# A nanobody against a Eubacteriales acyl-CoA dehydrogenase family protein

The binder covers a largely helical surface on an acyl-CoA dehydrogenase family protein from Eubacteriales, where nonpolar side chains lie among charged ones and run into neighbouring loops. The target sequence may represent a single domain. All structures and binding outcomes here come from computation, and none has been measured.

Target sequence: MQFTEDQQMIQQLARDFAESELAPIAAEIDQEERIPKEIIEKMAEIGFTALNVPEEYGGPGLDTVCKVLVVSELARQCASTAEVIAVHTLVNDIFLKHGTEAQKQKYLTAAVEGKIGAFALTEAGAGSDAAAAKTKAVV

Starting nanobody (VHH, 117 residues): QVQLVESGGGLVQAGGSLRLSCAASGITLDSAIMAWYRQDPGKQRALVARIRPLGRTTYDDSVKGRFTISRDNAKNTVHLQMNSLKPEDTAVYYCNAYNITTSEDYWGQGTQVTVSS

Folding the sequences together gives this model.
């Protein structure tokens, strides 16, 4: 399957980020079961915390292929970080599909900015066996 | 050598429009946070608009709804569409590029925007 120029650019961006920022510390992230705050902030600034968020809630309006490419490239260097982003994206989807307008405005805006509380709820499960990982929806 | 070159500034009447352009060379813009800042004489530069690699934008409250930042990766350019201009929008406008992973920060030389009442 042939990716669009935008999809290829986004894939390369995620690959470069994972290689430069995640690979050197992946073992530490796994061992400490925590992503450094600085890394979360960089991911939020790039847009990785808003992969499925529409423009009306502050997201980039990306297609589903871009989401898969980003998560896949992050996983190549750090499975724990990729799982945290995937769970974060799932929580965003839950609010998009089931949230009231007030809930969506409040929680999706915060999620786009990478609010650490949402990640903290999943870190204990994400730093171990992926089959044992838990996901909690915050409503 | 990295260069950012702004263009499209000038004199315009209040209520009018201008489109600023920023052409980059020596750097690929599709992996950087691009921004426009403006500076009044004697003041510090202030953020006007930012566009992130995946397209997420941020605007200063004073320009929200009137200005639009956009990026053309094929032409390696960033634009600021400025509508409904006010005299208080008068400033030197600077293009900024920031690579998140390398922490490298680049600035253009600026372009003057003057809005007459």
């Amino acid at each position: 399957m042939q990716f669009t120029e935008d999809q290829q650019m986004i894939q390369q961006l995620a690959r470069d980020f994972a290689e430069s920022e995640l690979a050197p510390i992946a073992a530490e992230i796994d061992q400490e079961e925590r992503i450094p705050k600085e890394i979360i902030e960089k991911m939020a600034e790039i847009g990785f915390t808003a992969l499925n968020v529409p423009e009306e809630y502050g997201g980039p309006g990306l297609d589903t292929v871009c989401k898969v490419l980003v998560v896949s490239e992050l996983a190549r260097q750090c499975a724990s970080t990729a799982e945290v982003i995937a769970v974060h994206t799932l929580v965003n989807d839950i609010f998009l599909k089931h949230g009231t307008e007030a809930q969506k405005q409040k929680y999706l805006t915060a999620a786009v900015e990478g609010k650490i509380g949402a990640f903290a709820l999943t870190e204990a499960g994400a730093g171990s066996d992926a089959a044992a990982a838990k996901t909690k929806a915050v409503v | 050598q990295v260069q950012l070159v702004e263009s499209g500034g000038g004199l315009v009447q209040a209520g009018g429009s201008l489109r600023l352009s920023c052409a980059a060379s020596g750097i690929t813009l599709d992996s950087a946070i691009m921004a426009w800042y403006r500076q009044d004489p004697g003041k510090q530069r202030a953020l006007v608009a930012r566009i992130r690699p995946l397209g997420r934008t941020t605007y200063d409250d004073s320009v929200k709804g009137r200005f639009t930042i956009s990026r053309d990766n094929a032409k390696n350019t960033v634009h600021l569409q400025m509508n409904s201009l006010k005299p208080e929008d008068t400033a030197v406008y600077y293009c900024n590029a920031y690579n998140i992973t390398t922490s490298e920060d680049y600035w253009g030389q600026g372009t003057q925007v003057t809005v007459s009442s």

Numbering is sequential along each chain and follows no antibody scheme. At the start, the binder's CDR1 lies against target Met9 and Glu45, CDR2 spans Ile10, Leu13, Glu45 to Phe48 and Val112, and CDR3 meets Lys42 and Ile46. Each step makes one or more replacements in the reference, meaning the best design so far, and is compared with it.

## Step 1: R52K/P53M

The R52K/P53M variant shows poorer predicted binding. In the reference, CDR2 residue Arg52 forms a salt bridge with target Glu45, while Pro53 rests on target Leu13 and Ile46. The variant cannot be placed reliably, so its contacts are unknown. Lysine keeps the charge with less reach, and methionine gives up proline's backbone constraint. Either could be responsible, and neither is kept.

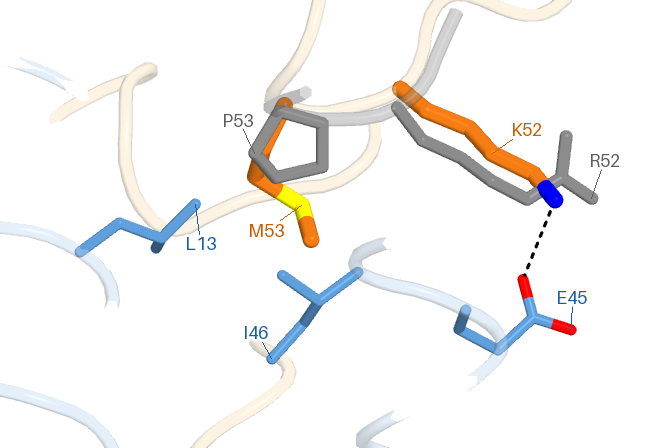
R52K/P53M beside target Leu13, Glu45 and Ile46, with old side chains in gray, new ones in orange and target residues in blue. These views use one predicted model apiece and draw its polar contacts as dashes; the description keeps to bonds found in a majority of the models.

## Step 2: L54I

Predicted affinity after L54I stands below that of the reference. Leu54 in CDR2 nestles among target Ile10, Leu13, Ile46, Gly47 and Phe48, and its backbone hydrogen-bonds to that of Ile46. With isoleucine, no dependable complex emerges. The two side chains are equally large and similarly nonpolar, which suggests that branching next to the backbone fits this site badly. Leu54 stays.

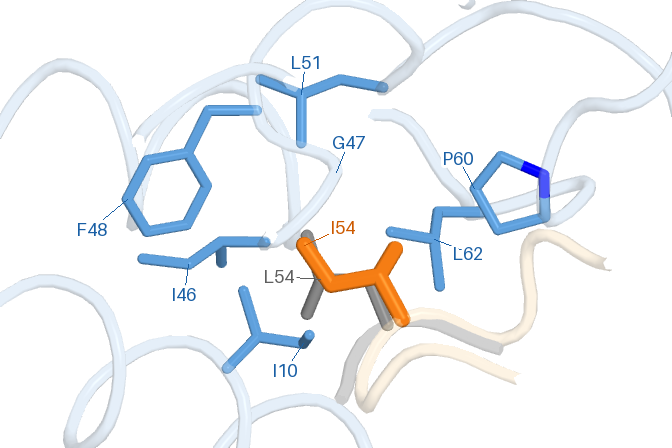
L54I among target Ile10, Ile46, Gly47, Phe48 and Leu62.

## Step 3: R52H

The modelled outcome of R52H is a loss in engagement of the target. The binding geometry becomes uncertain. Histidine is shorter than arginine and mostly uncharged, so it may be unable to reproduce the salt bridge to target Glu45 or offer anything in its place. Arg52 is retained.

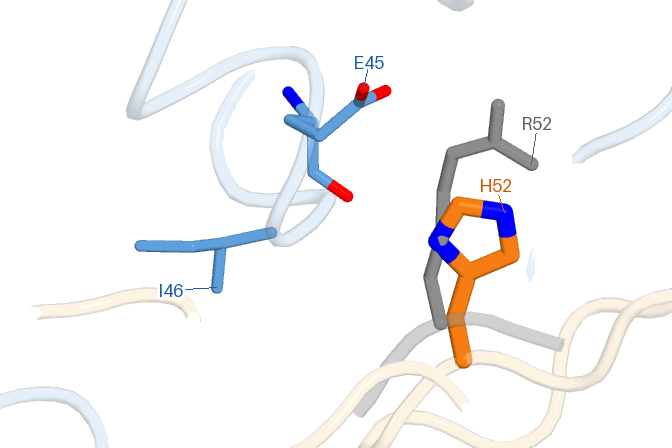
R52H next to target Glu45 and Ile46.

## Step 4: S31K

Adding S31K to the binder should make little difference to binding. Ser31 in CDR1 only grazes target Leu13, whereas lysine reaches target Asp16 and forms a salt bridge. An exposed charge pair may gain little over the interactions with water that it displaces. The reference is unchanged.

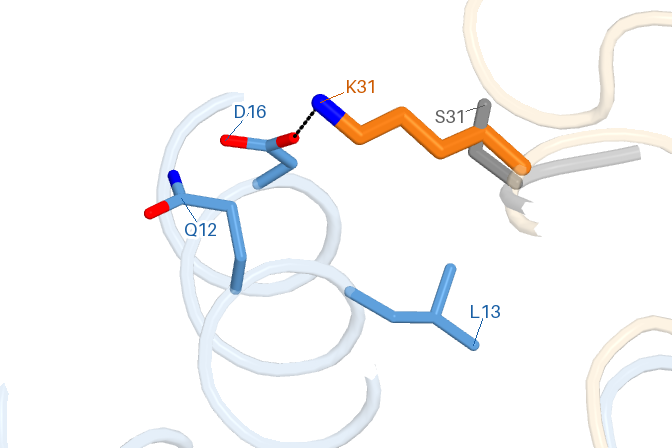
S31K near target Gln12, Leu13 and Asp16.

## Step 5: I33T/R52N

When I33T/R52N is introduced, predicted binding is left essentially unchanged. In CDR1, Thr33 hydrogen-bonds to target Glu45, which Ile33 simply leans on. Asn52 trades the salt bridge for hydrogen bonding to the backbone of target Glu45 and Ile46. A positive charge at binder position 52 thus appears dispensable when other polar contacts stand in. The pair is not adopted.

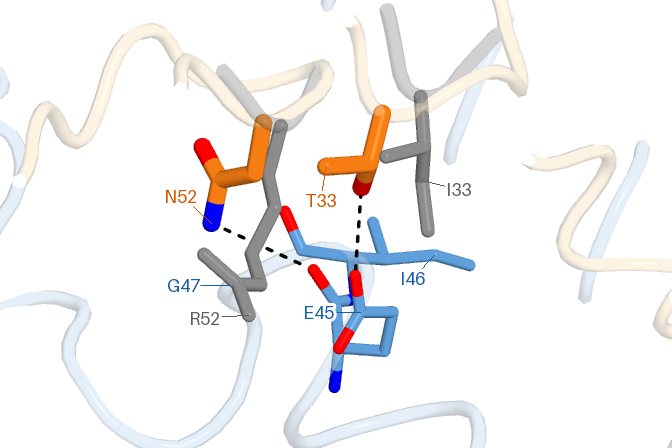
I33T/R52N with target Glu45, Ile46 and Gly47.

## Step 6: D30S

D30S brings a gain in predicted complex formation. Both aspartate and serine at this CDR1 position touch target Met9, and the binder's framework residue Asn73 now meets that methionine too. Removing a charge from beside a nonpolar side chain plausibly helps. This variant becomes the reference.

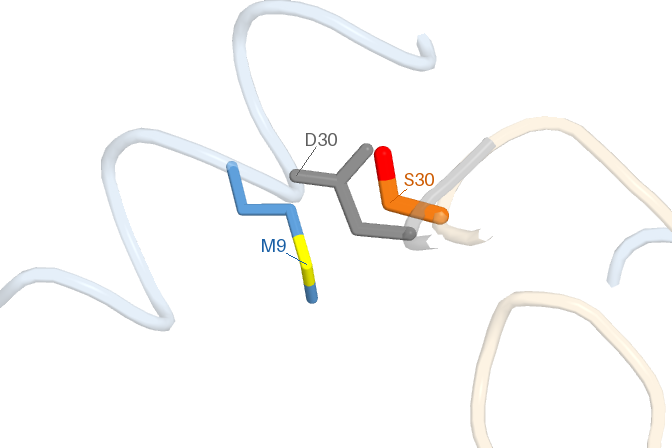
D30S against target Met9.

## Step 7: I100V

The I100V variant shows about the same predicted binding. In the current reference, CDR3 residue Ile100 lies against target Lys42, Glu45 and Ile46. The smaller valine holds on to Lys42 and Ile46 but not Glu45, and binder Asn73 leaves target Met9. The extra carbon of isoleucine seems to matter little, and the reference stands.

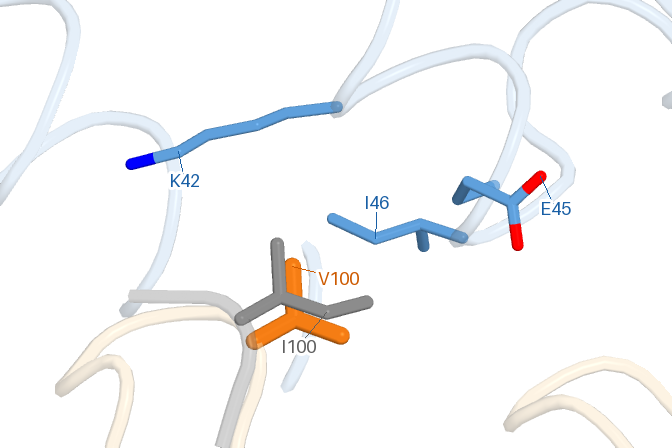
I100V beside target Lys42, Glu45 and Ile46.

## Step 8: P53T/I100L

Computed affinity after P53T/I100L falls far below that of the reference. Pro53 and Ile100 both bear on target Ile46, and the variant has no trustworthy placement. Threonine could loosen CDR2, while leucine alters the shape that CDR3 presents. Their effects cannot be separated, and both are discarded.

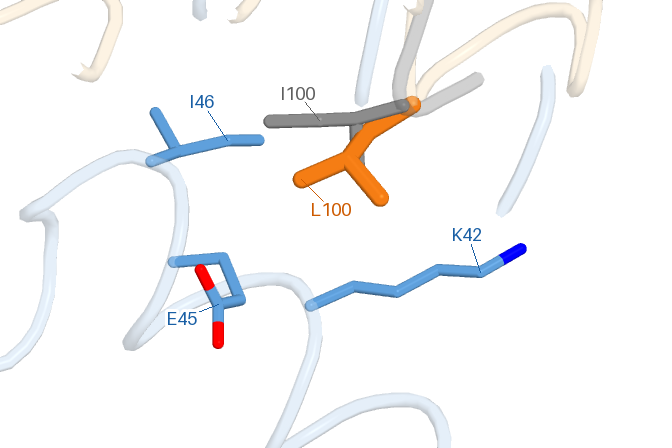
I100L with target Lys42, Glu45 and Ile46.

## Step 9: E104D

The predicted outcome of E104D is no real change in engagement. Neither glutamate nor aspartate at this CDR3 position makes lasting contact with the target, so shortening the side chain presumably goes unnoticed at the interface. Glu104 remains.

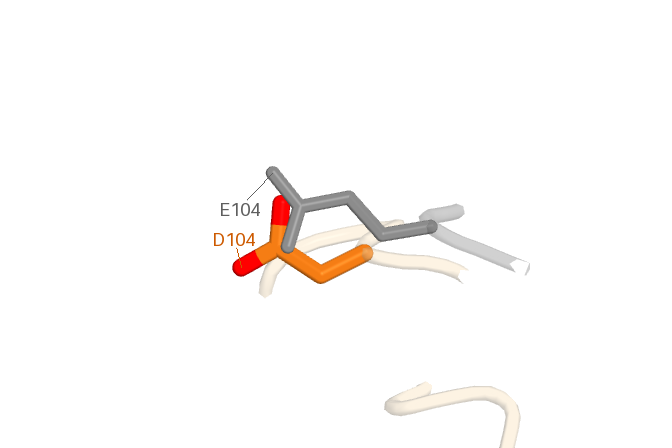
E104D, with no target residue near enough to be drawn.

## Step 10: S30Y/I100V

Adding S30Y/I100V is expected to make binding tighter. Where Ser30 touches only target Met9, Tyr30 spreads across Asp6, Met9 and Ile10 and hydrogen-bonds to Asp6. Val100 keeps only target Ile46. Elsewhere, binder Thr101 comes against target Asp16, and Asn73 loses Met9.

I100V alone is neutral on the same reference, so tyrosine is the likelier source of the gain, perhaps because its ring covers more of the nonpolar helix face. Both replacements enter the reference.

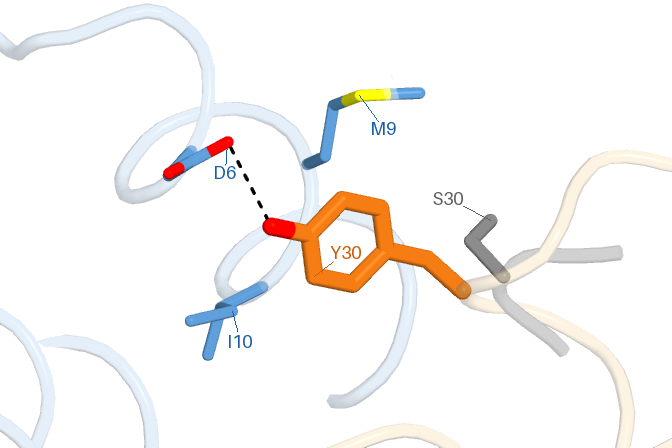
S30Y alongside target Asp6, Met9 and Ile10.

## Step 11: S31R/T101D

With S31R/T101D in the reference, modelled binding stays much as it is. Arg31 lies along target Leu13 and forms a salt bridge with Asp16. In CDR3, Asp101 loses the contact that threonine has with Asp16, possibly through repulsion between like charges. Binder Tyr30, Leu54 and Val100 also lose touch with target Ile10, Pro60 and Ile46, respectively. Gains and losses may cancel, and the pair is set aside.

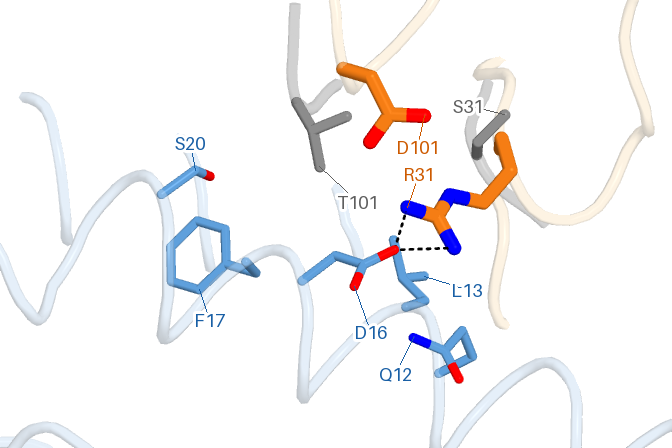
S31R/T101D near target Leu13, Asp16, Phe17 and Ser20.

## Step 12: I33T/T101V

I33T/T101V yields a predicted gain in complex formation. Thr33 turns a marginal contact with target Glu45 into a hydrogen bond, as suits a hydroxyl facing a carboxylate. Val101 leaves target Asp16 and makes a backbone hydrogen bond to Lys42, which binder Val100 now touches as well. Tyr30 shifts from target Asp6 and Ile10 toward Gln12 and Leu13, giving up its hydrogen bond.

Neither replacement is tested alone, so the credit belongs to the pair. Both are carried forward.

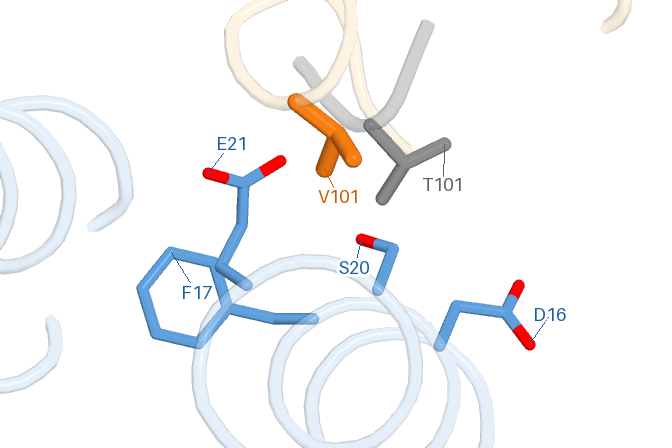
T101V near target Asp16, Phe17, Ser20 and Glu21.

## Step 13: R52K/L54T

The R52K/L54T variant shows much poorer predicted binding. Its position on the target is unresolved. It alters both the partner of target Glu45 and the leucine that sits among target Ile10, Ile46, Gly47, Phe48 and Pro60. Threonine is smaller and more polar than leucine and branches next to the backbone, like the isoleucine of step 2. That suggests a poor fit, though lysine may also contribute. Neither is kept.

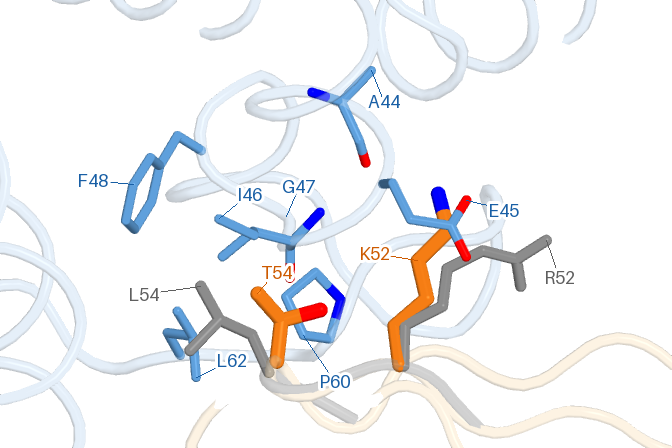
R52K/L54T laid onto the earlier design's pose, with target Glu45, Ile46, Phe48 and Pro60.

## Step 14: L29I/S31R

Predicted affinity after L29I/S31R stands above that of the reference. Arg31 again replaces serine's faint contact with packing on target Leu13 and Asp16 and a salt bridge to Asp16. CDR1 position 29 has no persistent target contact as either leucine or isoleucine. Binder Arg56 takes over target Pro60 from Leu54, and Tyr30 withdraws from target Gln12 and Leu13.

Arginine offers the visible new interaction, but the same salt bridge brings no net gain in steps 4 and 11. An indirect effect of Ile29 on the loop remains possible. Both replacements join the reference.

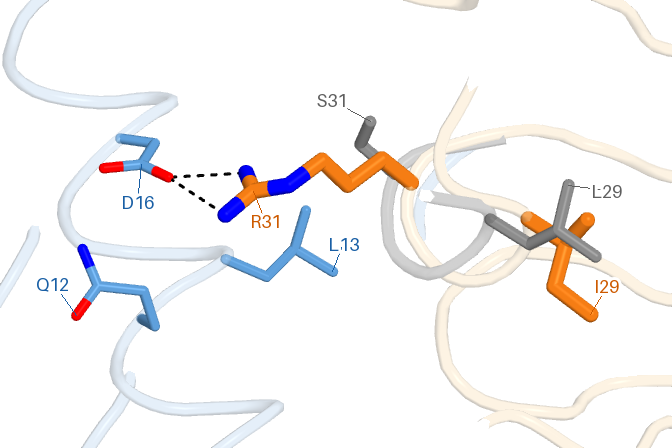
L29I/S31R with target Gln12, Leu13 and Asp16.

## Step 15: Y30F/V100D

The computed outcome of Y30F/V100D is a large loss in engagement. No reliable bound arrangement is found. Phenylalanine keeps the ring that rests on target Met9, removing only the hydroxyl. Aspartate puts a negative charge where Val100 meets target Lys42, Glu45 and Ile46. That charge, beside an acidic and a nonpolar residue, is the more plausible cause, although it is not isolated. The reference stays.

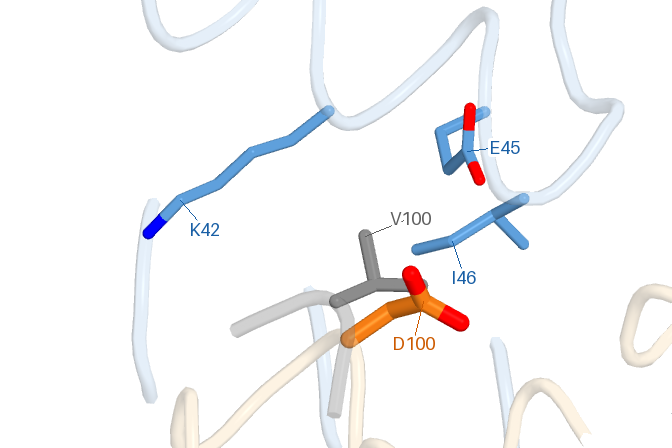
V100D beside target Lys42, Glu45 and Ile46.

## The final design

The best design is the one from step 14, which is predicted to bind far better than the start and has a confidently modelled interface. It carries L29I/D30Y/S31R/I33T/I100V/T101V.

Final sequence: QVQLVESGGGLVQAGGSLRLSCAASGITIYRATMAWYRQDPGKQRALVARIRPLGRTTYDDSVKGRFTISRDNAKNTVHLQMNSLKPEDTAVYYCNAYNVVTSEDYWGQGTQVTVSS

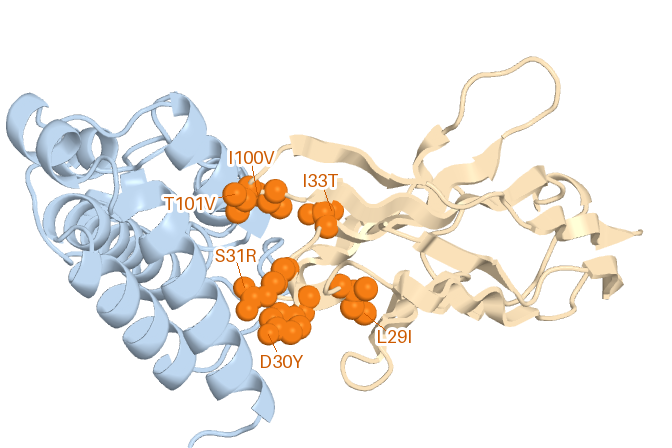
The whole final complex, with the target in pale blue, the binder in pale orange and side chains that differ from the start as orange spheres.

## What this target wants from a binder

The predictions favor keeping CDR2 intact. Binder Leu54 fills the nonpolar site formed by target Ile10, Leu13, Ile46, Phe48 and Leu62, with Pro53 beside it on Ile46. Arg56, never varied, reaches target Gly58, Pro60 and Val112. Target Glu45 suits hydrogen-bond donors, here Arg52 and Thr33, although Asn52 is tolerated alongside Thr33.

Around this core, they favor an uncharged residue at binder position 30, with tyrosine on target Met9 the best found, and Arg31 facing target Asp16 in the company of Ile29. Valine or isoleucine suits position 100 over target Lys42 and Ile46. Val101, introduced with Thr33, touches target Glu21 and bonds through its backbone to Lys42.

Isoleucine at binder position 54 and histidine at 52 are best avoided. Lys52, Met53, Thr53, Thr54, Leu100, Asp100 and Phe30 are suspect only as members of unfavorable pairs. An added salt bridge does not by itself ensure tighter predicted binding.